# Nanobody designs against a Brucella nuclear transport factor 2 family protein

Target: MNVETFLQADRLRHDAFIAGDTDVLNRLMADECLYIHTTGNIDRKDELINKIASRALIYHAIENSVDHAILYENNTAIIAGRLRMSLERTGIPAAVHIRYCCAWKHDTTGPQMISWQSTPLAAS

Starting nanobody, numbered sequentially rather than by an antibody scheme: QVQLQESGGGLVQAGGSLRLSCAASGSRIRGDFLGWYRQAPGKQREFVAISMTGRPNYAGSVKGRFTISRDNAKNTVYLQMNSLEPEDTAVYYCNVLTSRSQYWGQGTQVTVSA

This is the structural model for those sequences.
């Protein structure tokens, strides 16, 4: 498979965050996923999905620029880029601007994200 | 510092249209998320629409009826509201989100009568 398969899966994941579509998120996130927020907190898959389902975490807009995408063994990818996001945490709006790095695997069930990590960027 | 002023609210019959404007002063807003929120009496403030450089996003209850737009030369954001329903009655607030701060207008009342 090629890197575009993983890039498309990541776009679908962003759309699912905005839609609050937990069925899509359950398919695109690996059970072992470690989601590290820009605040340093780690959510496991179920913890993150529960925050989205309960609307404790709401994404309104995500604007992504992919800077690097690296394919290993045709079944693993590392994607790094920049996001600007509008979101709400427990009803409080916020905008974030981050550098991210995420890892994906692909098995017989399709692409699944196994890690996400982000670092805040200064306003530019 | 950004100061925001909404206008264009009023009373309209169900099925009607209104266009809200939000003028910004103090700083240019062209690199920021621009949004509209609303608050009905006795309810929590809720998201209506958001835009930056990508495709706008809307609350499900207004999708297809409301359109957010911006005029960067006038430093202004708009909300076109069509097919208004009584449930759209609320104070509408515009909002600018930067990476460091958020700014809110004072609000403009929209009342939709049956």
């Amino acid at each position: 498979m090629n890197v575009e398969t993983f890039l498309q899966a990541d776009r679908l994941r962003h759309d699912a965050f905005i839609a609050g579509d937990t069925d899509v998120l359950n398919r695109l996130m690996a059970d072992e996923c470690l989601y590290i927020h820009t605040t340093g907190n780690i959510d496991r898959k179920d913890e993150l999905i529960n925050k989205i389902a309960s609307r404790a975490l709401i994404y309104h807009a995500i604007e992504n620029s992919v800077d690097h995408a690296i394919l290993y063994e045709n079944n693993t990818a590392i994607i790094a880029g920049r996001l600007r996001m509008s979101l709400e945490r427990t009803g409080i709006p916020a905008a974030v601007h981050i550098r991210y790095c995420c890892a994906w695997k692909h098995d017989t069930t399709g692409p699944q994200m196994i890690s996400w990590q982000s670092t805040p960027l200064a306003a530019s | 510092q950004v100061q925001l002023q909404e206008s264009g609210g009023g009373l309209v019959q169900a099925g009607g249209s209104l266009r809200l404007s939000c003028a910004a002063s103090g700083s240019r807003i062209r690199g920021d998320f621009l949004g509209w929120y609303r608050q009905a009496p006795g309810k929590q403030r809720e998201f209506v629409a958001i835009s930056m450089t990508g495709r706008p996003n809307y609350a499900g209850s207004v999708k297809g009826r409301f359109t957010i737009s911006r005029d960067n030369a006038k430093n202004t954001v708009y909300l076109q509201m069509n097919s208004l329903e009584p449930e759209d009655t609320a104070v509408y607030y515009c909002n600018v989100l930067t990476s460091r701060s958020q700014y809110w207008g004072q609000g403009t009342q929209v009342t939709v009568s049956a």

All structures and binding outcomes here were computed, and none was measured in the lab.

## G31E, F33Y, M52R and Q102F

With G31E, F33Y, M52R and Q102F introduced together, predicted binding fell sharply from that of the starting design, the current lead. Spread over all three CDRs, these edits altered side chains lying against the target's strands and removed the amide that hydrogen-bonded to its P93 backbone. The complex could not be modelled reliably, and no single edit could be blamed.

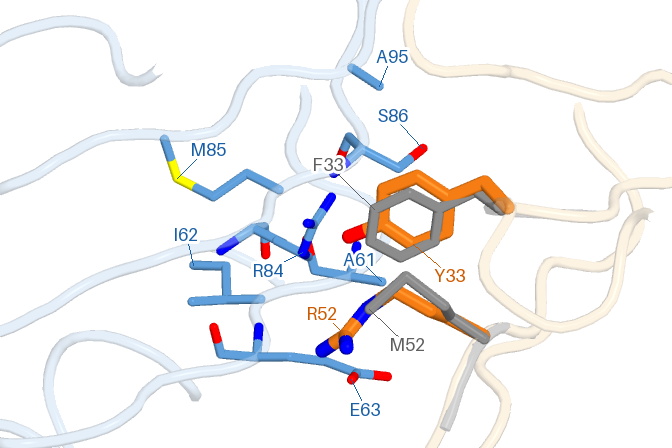
F33Y and M52R laid onto the earlier pose near target A61, E63 and R84, with old side chains gray, new ones orange and target residues blue. Each close-up shows one of several predicted models, with close polar atoms joined by dashes; the text goes by what most predictions agree on, which may be fewer bonds.

## F33R

Relative to the current lead, F33R made a much poorer predicted binder. The CDR1 phenylalanine had rested on target A61, R84, M85 and S86, whereas arginine gave no dependable pose. A flexible positive charge beside R84 was probably a poor substitute for a flat, nonpolar ring.

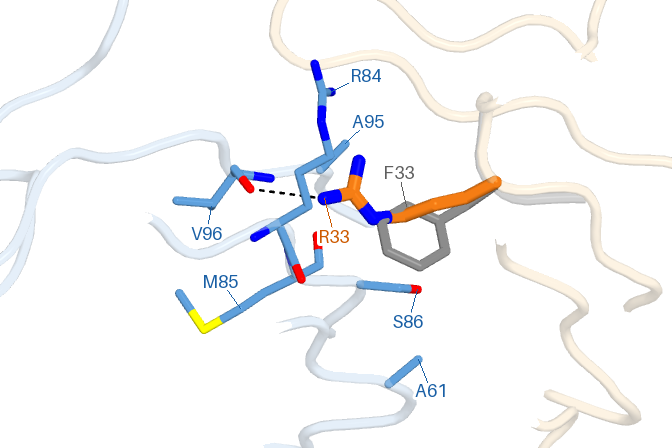
F33R near target A61, R84, M85 and S86.

## L97Y

For predicted binding, L97Y in CDR3 was harmful. Leucine had touched target P93 and A94. Tyrosine left P93, lay against S86, A94 and A95, and hydrogen-bonded to the A94 backbone. These new contacts did not explain the loss.

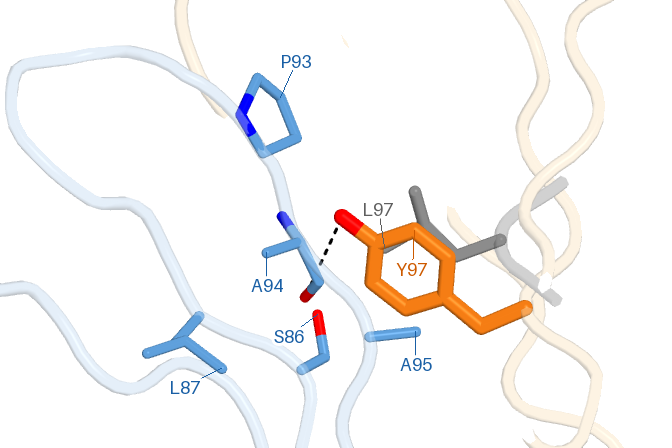
L97Y near target S86, P93, A94 and A95.

## I50M

Introducing I50M in CDR2 impaired predicted binding. Methionine traded isoleucine's contact with target H60 for one with S86, and the binder's Y37 lost target P93. Gains elsewhere, including a salt bridge from binder R55 to target D15, did not compensate. The compact, branched isoleucine may have seated the binder better.

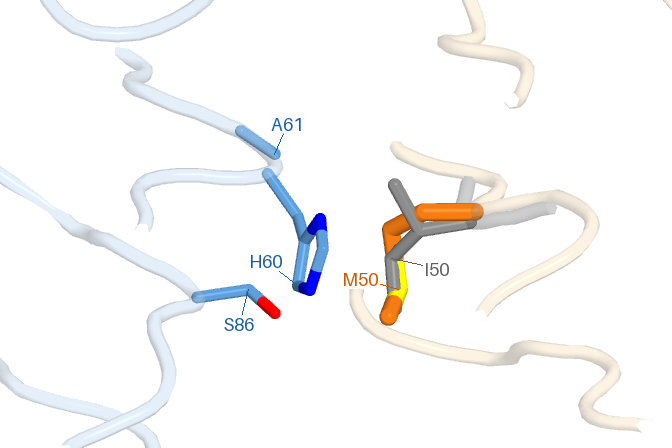
I50M near target H60, A61 and S86.

## I50Q, N57Q, L97W and S99L

Together, I50Q, N57Q, L97W and S99L made a far poorer predicted binder. The CDR2 edits changed residues holding target H60, while the CDR3 edits added bulk near target P93 to A95. No trustworthy pose emerged, and their effects could not be separated.

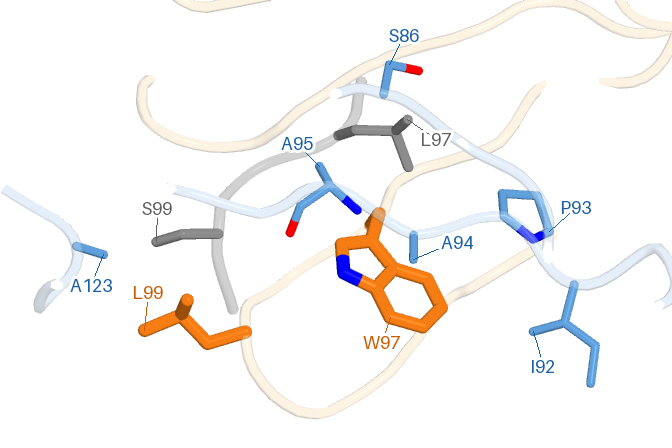
L97W and S99L near target P93, A94, A95 and A123.

## G54Y

G54Y in CDR2 was detrimental to predicted binding. Glycine's backbone had hydrogen-bonded to target E63, which tyrosine only grazed. The large ring may have disturbed the loop while offering little in return.

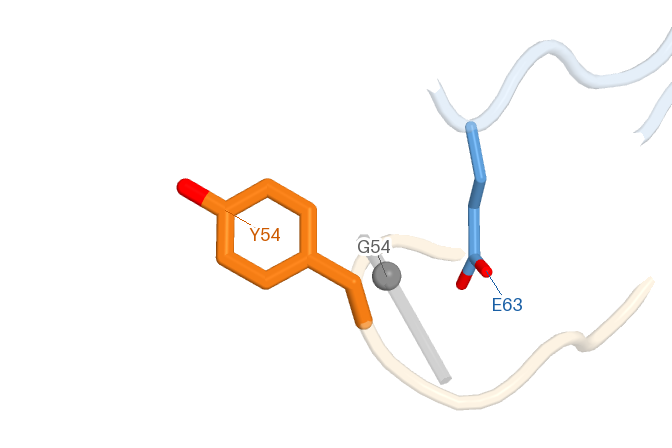
G54Y beside target E63.

## Q102I

With Q102I in CDR3, predicted binding was essentially unchanged, and the edit was not kept. Isoleucine replaced a hydrogen bond to the target's P93 backbone with nonpolar contact on that proline. Binder L97 lost target P93 and A94, while binder Y37 gained a hydrogen bond to target E88. The changes seemed to balance.

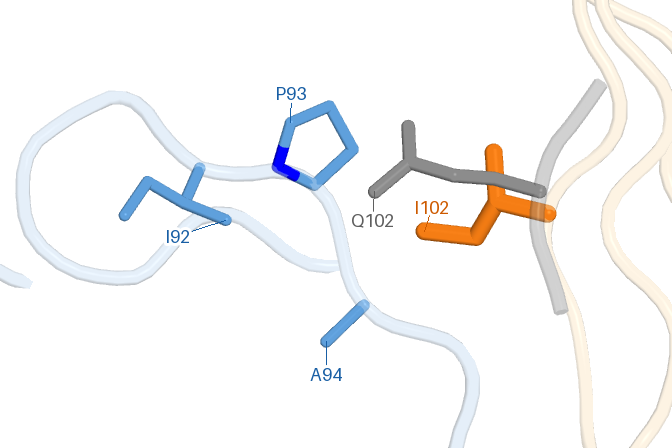
Q102I near target I92, P93 and A94.

## I50Y

Against the current lead, I50Y gave a much weaker predicted binder. The CDR2 isoleucine had sat against target H60, but with tyrosine the binder could not be placed reliably. As with methionine, a longer side chain seemed ill suited to this spot.

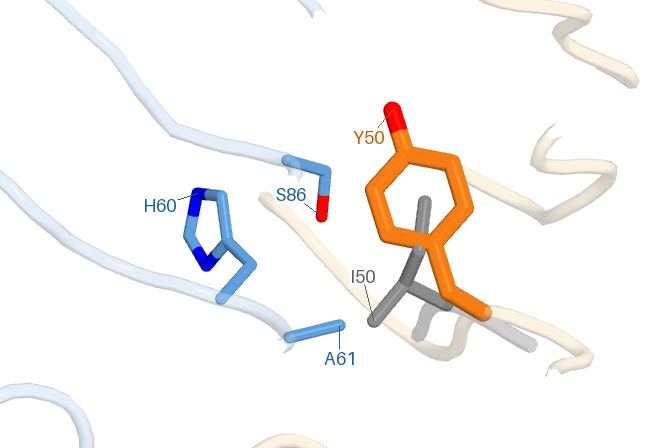
I50Y near target H60, A61 and S86.

## L97Q

For predicted binding, L97Q was beneficial, and this design became the current lead. In place of leucine's contacts with target P93 and A94, glutamine hydrogen-bonded to S86 and lay against A95. Binder I50, S99 and R100 also gained contacts. A slender amide probably suited the serine hydroxyl better than either leucine or a bulky tyrosine.

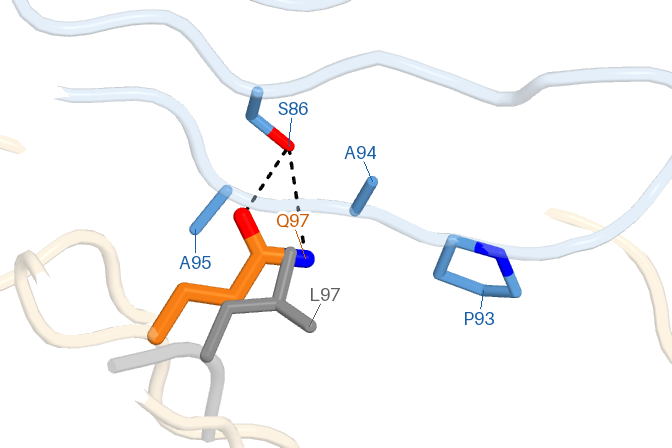
L97Q near target S86, P93, A94 and A95.

## F33I

Introducing F33I severely impaired predicted binding. Phenylalanine had spanned target A61, E63, R84, M85 and S86, and isoleucine retained only S86. Hydrophobicity alone was evidently insufficient without the ring's reach across neighbouring strands.

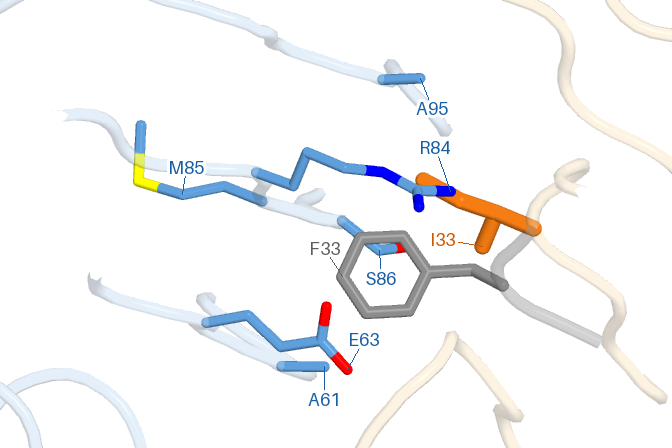
F33I near target A61, E63, R84, M85 and S86.

## F33W

F33W produced a far poorer predicted binder than the current lead. Tryptophan kept all of phenylalanine's target partners and added I62, so the contacts did not account for the drop. The larger ring may have fitted only under strain.

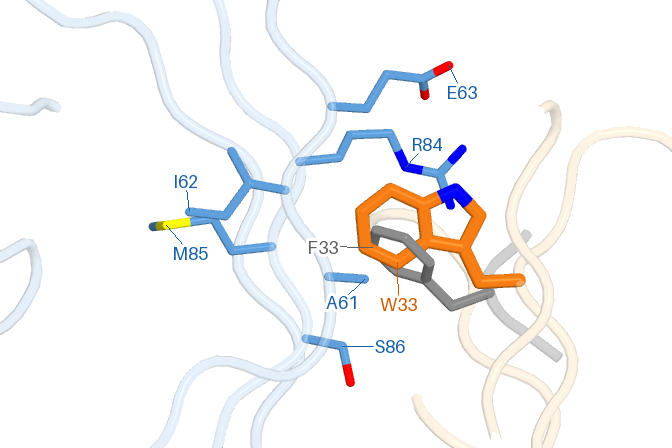
F33W near target A61 to E63 and R84 to S86.

## S99A

S99A in CDR3 was inconsequential for predicted binding and was not carried forward. Alanine touched target H97 just as serine had, suggesting that the hydroxyl contributed little.

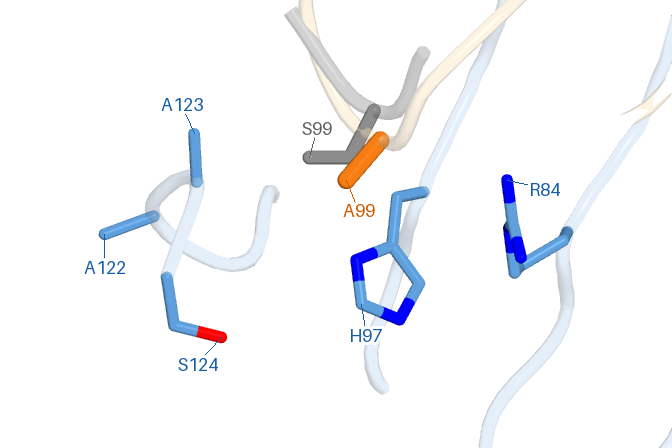
S99A near target R84, H97 and A123.

## G31P, F33E, T53S and S99Y

When G31P, F33E, T53S and S99Y were combined, predicted binding dropped steeply. The original residues had engaged target R84, E63 and H97, and the new design had no credible pose. Replacing the F33 ring with an acid near E63 was a plausible cause, though it was not isolated.

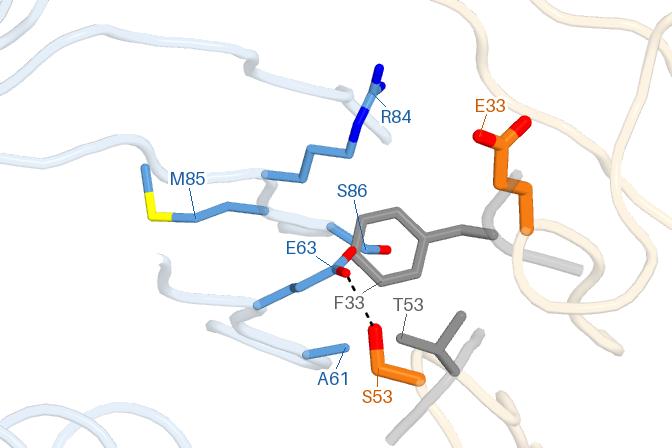
F33E and T53S near target A61, E63, R84 and S86.

## S99G

S99G made a better predicted binder, which became the current lead. Glycine only brushed target H97, but binder R100 moved against that histidine, and binder Q97 gained a hydrogen bond to the target's M85 backbone. The gain came despite binder T53 and G54 losing backbone hydrogen bonds to target E63. Removing the side chain may have let CDR3 settle closer.

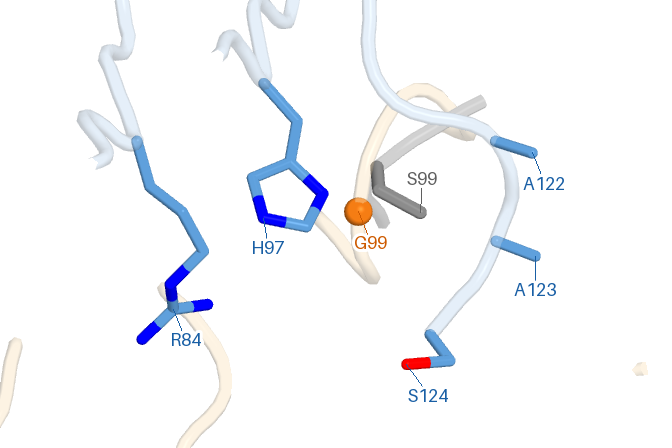
S99G near target R84, H97 and A123.

## G54T, P56V, R100N and S101D

As a set, G54T, P56V, R100N and S101D benefited predicted binding, and all were carried into the current lead. In CDR3, asparagine kept arginine's contact with target H97 and hydrogen bond to the L121 backbone, lost P120, and added a hydrogen bond to the H97 backbone. In CDR2, binder T53 regained its backbone bond to target E63. Binder T54 and D101 made only glancing contact, and V56 made no steady contact. Either hydrogen bond could have helped, but no edit could be credited alone.

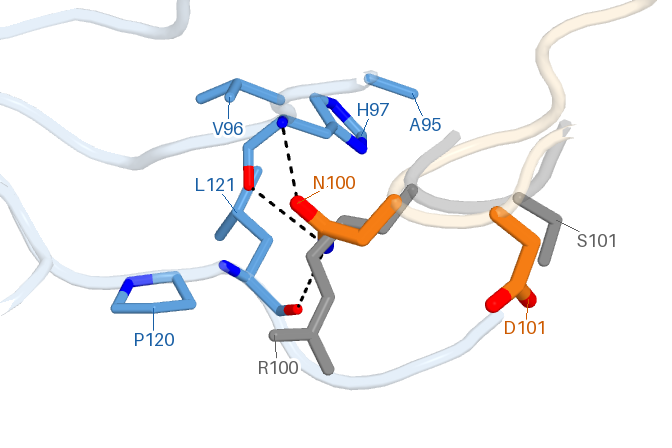
R100N and S101D near target A95, H97, P120 and L121.

## G31D

With G31D in CDR1, predicted binding stayed about level, and the current lead stood. Aspartate kept glycine's backbone hydrogen bond to target R84 but formed no salt bridge with it, so the added charge apparently went unused.

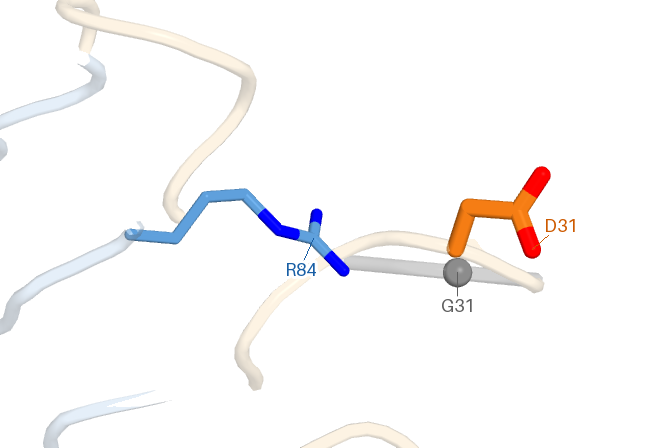
G31D beside target R84.

## G99T

Relative to the current lead, G99T made a poorer predicted binder and was dropped. Threonine pressed against target H97 and A123, where glycine had made little contact, but binder N100 lost both its packing and its hydrogen bond with H97. The branched side chain probably displaced a more useful neighbour.

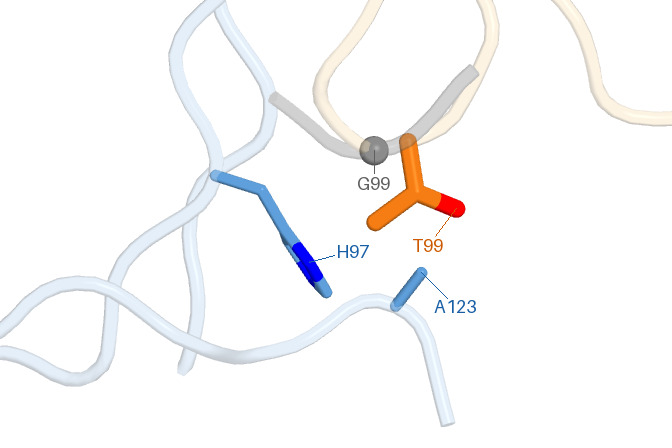
G99T near target H97 and A123.

## The final design and what the target favored

The best design carried G54T, P56V, L97Q, S99G, R100N and S101D. It was confidently modelled and predicted to bind far better than the start.

Final sequence: QVQLQESGGGLVQAGGSLRLSCAASGSRIRGDFLGWYRQAPGKQREFVAISMTTRVNYAGSVKGRFTISRDNAKNTVYLQMNSLEPEDTAVYYCNVQTGNDQYWGQGTQVTVSA

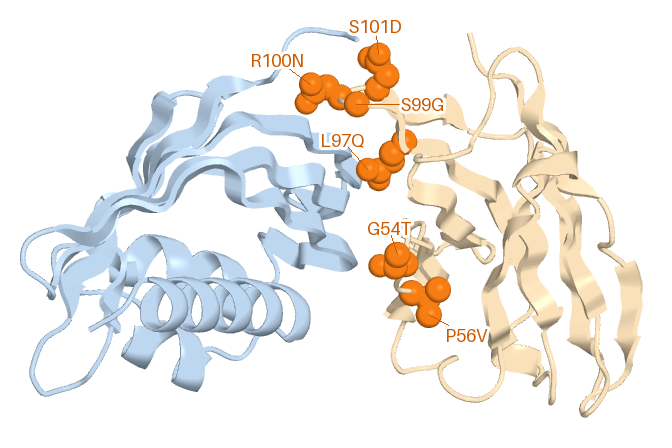
The final complex, with the target pale blue, the binder pale orange and side chains that differ from the start as orange spheres.

The predictions favored a close fit to the target's strands. Binder position 33 needed phenylalanine over target A61, E63, R84 and M85, and position 50 did best with isoleucine against H60 and A61. Binder T53 and N57 supplied hydrogen bonds to target E63 and the H60 backbone. Framework F47 contacted target H60, and Y37 and W104 contacted P93, though none of the three was varied.

In CDR3, the predictions favored glutamine at 97, bonding to target S86 and the M85 backbone, and glycine at 99. Binder N100 bonded to the target's H97 and L121 backbone, although its benefit was seen only in combination. Position 102 accepted glutamine or isoleucine beside target P93.

The edits to avoid were replacements of F33, longer side chains at 50, tyrosine at 54 or 97, and threonine at 99. Extra bulk often added contacts without improving predicted binding, while the gains coincided with new hydrogen bonds from CDR3.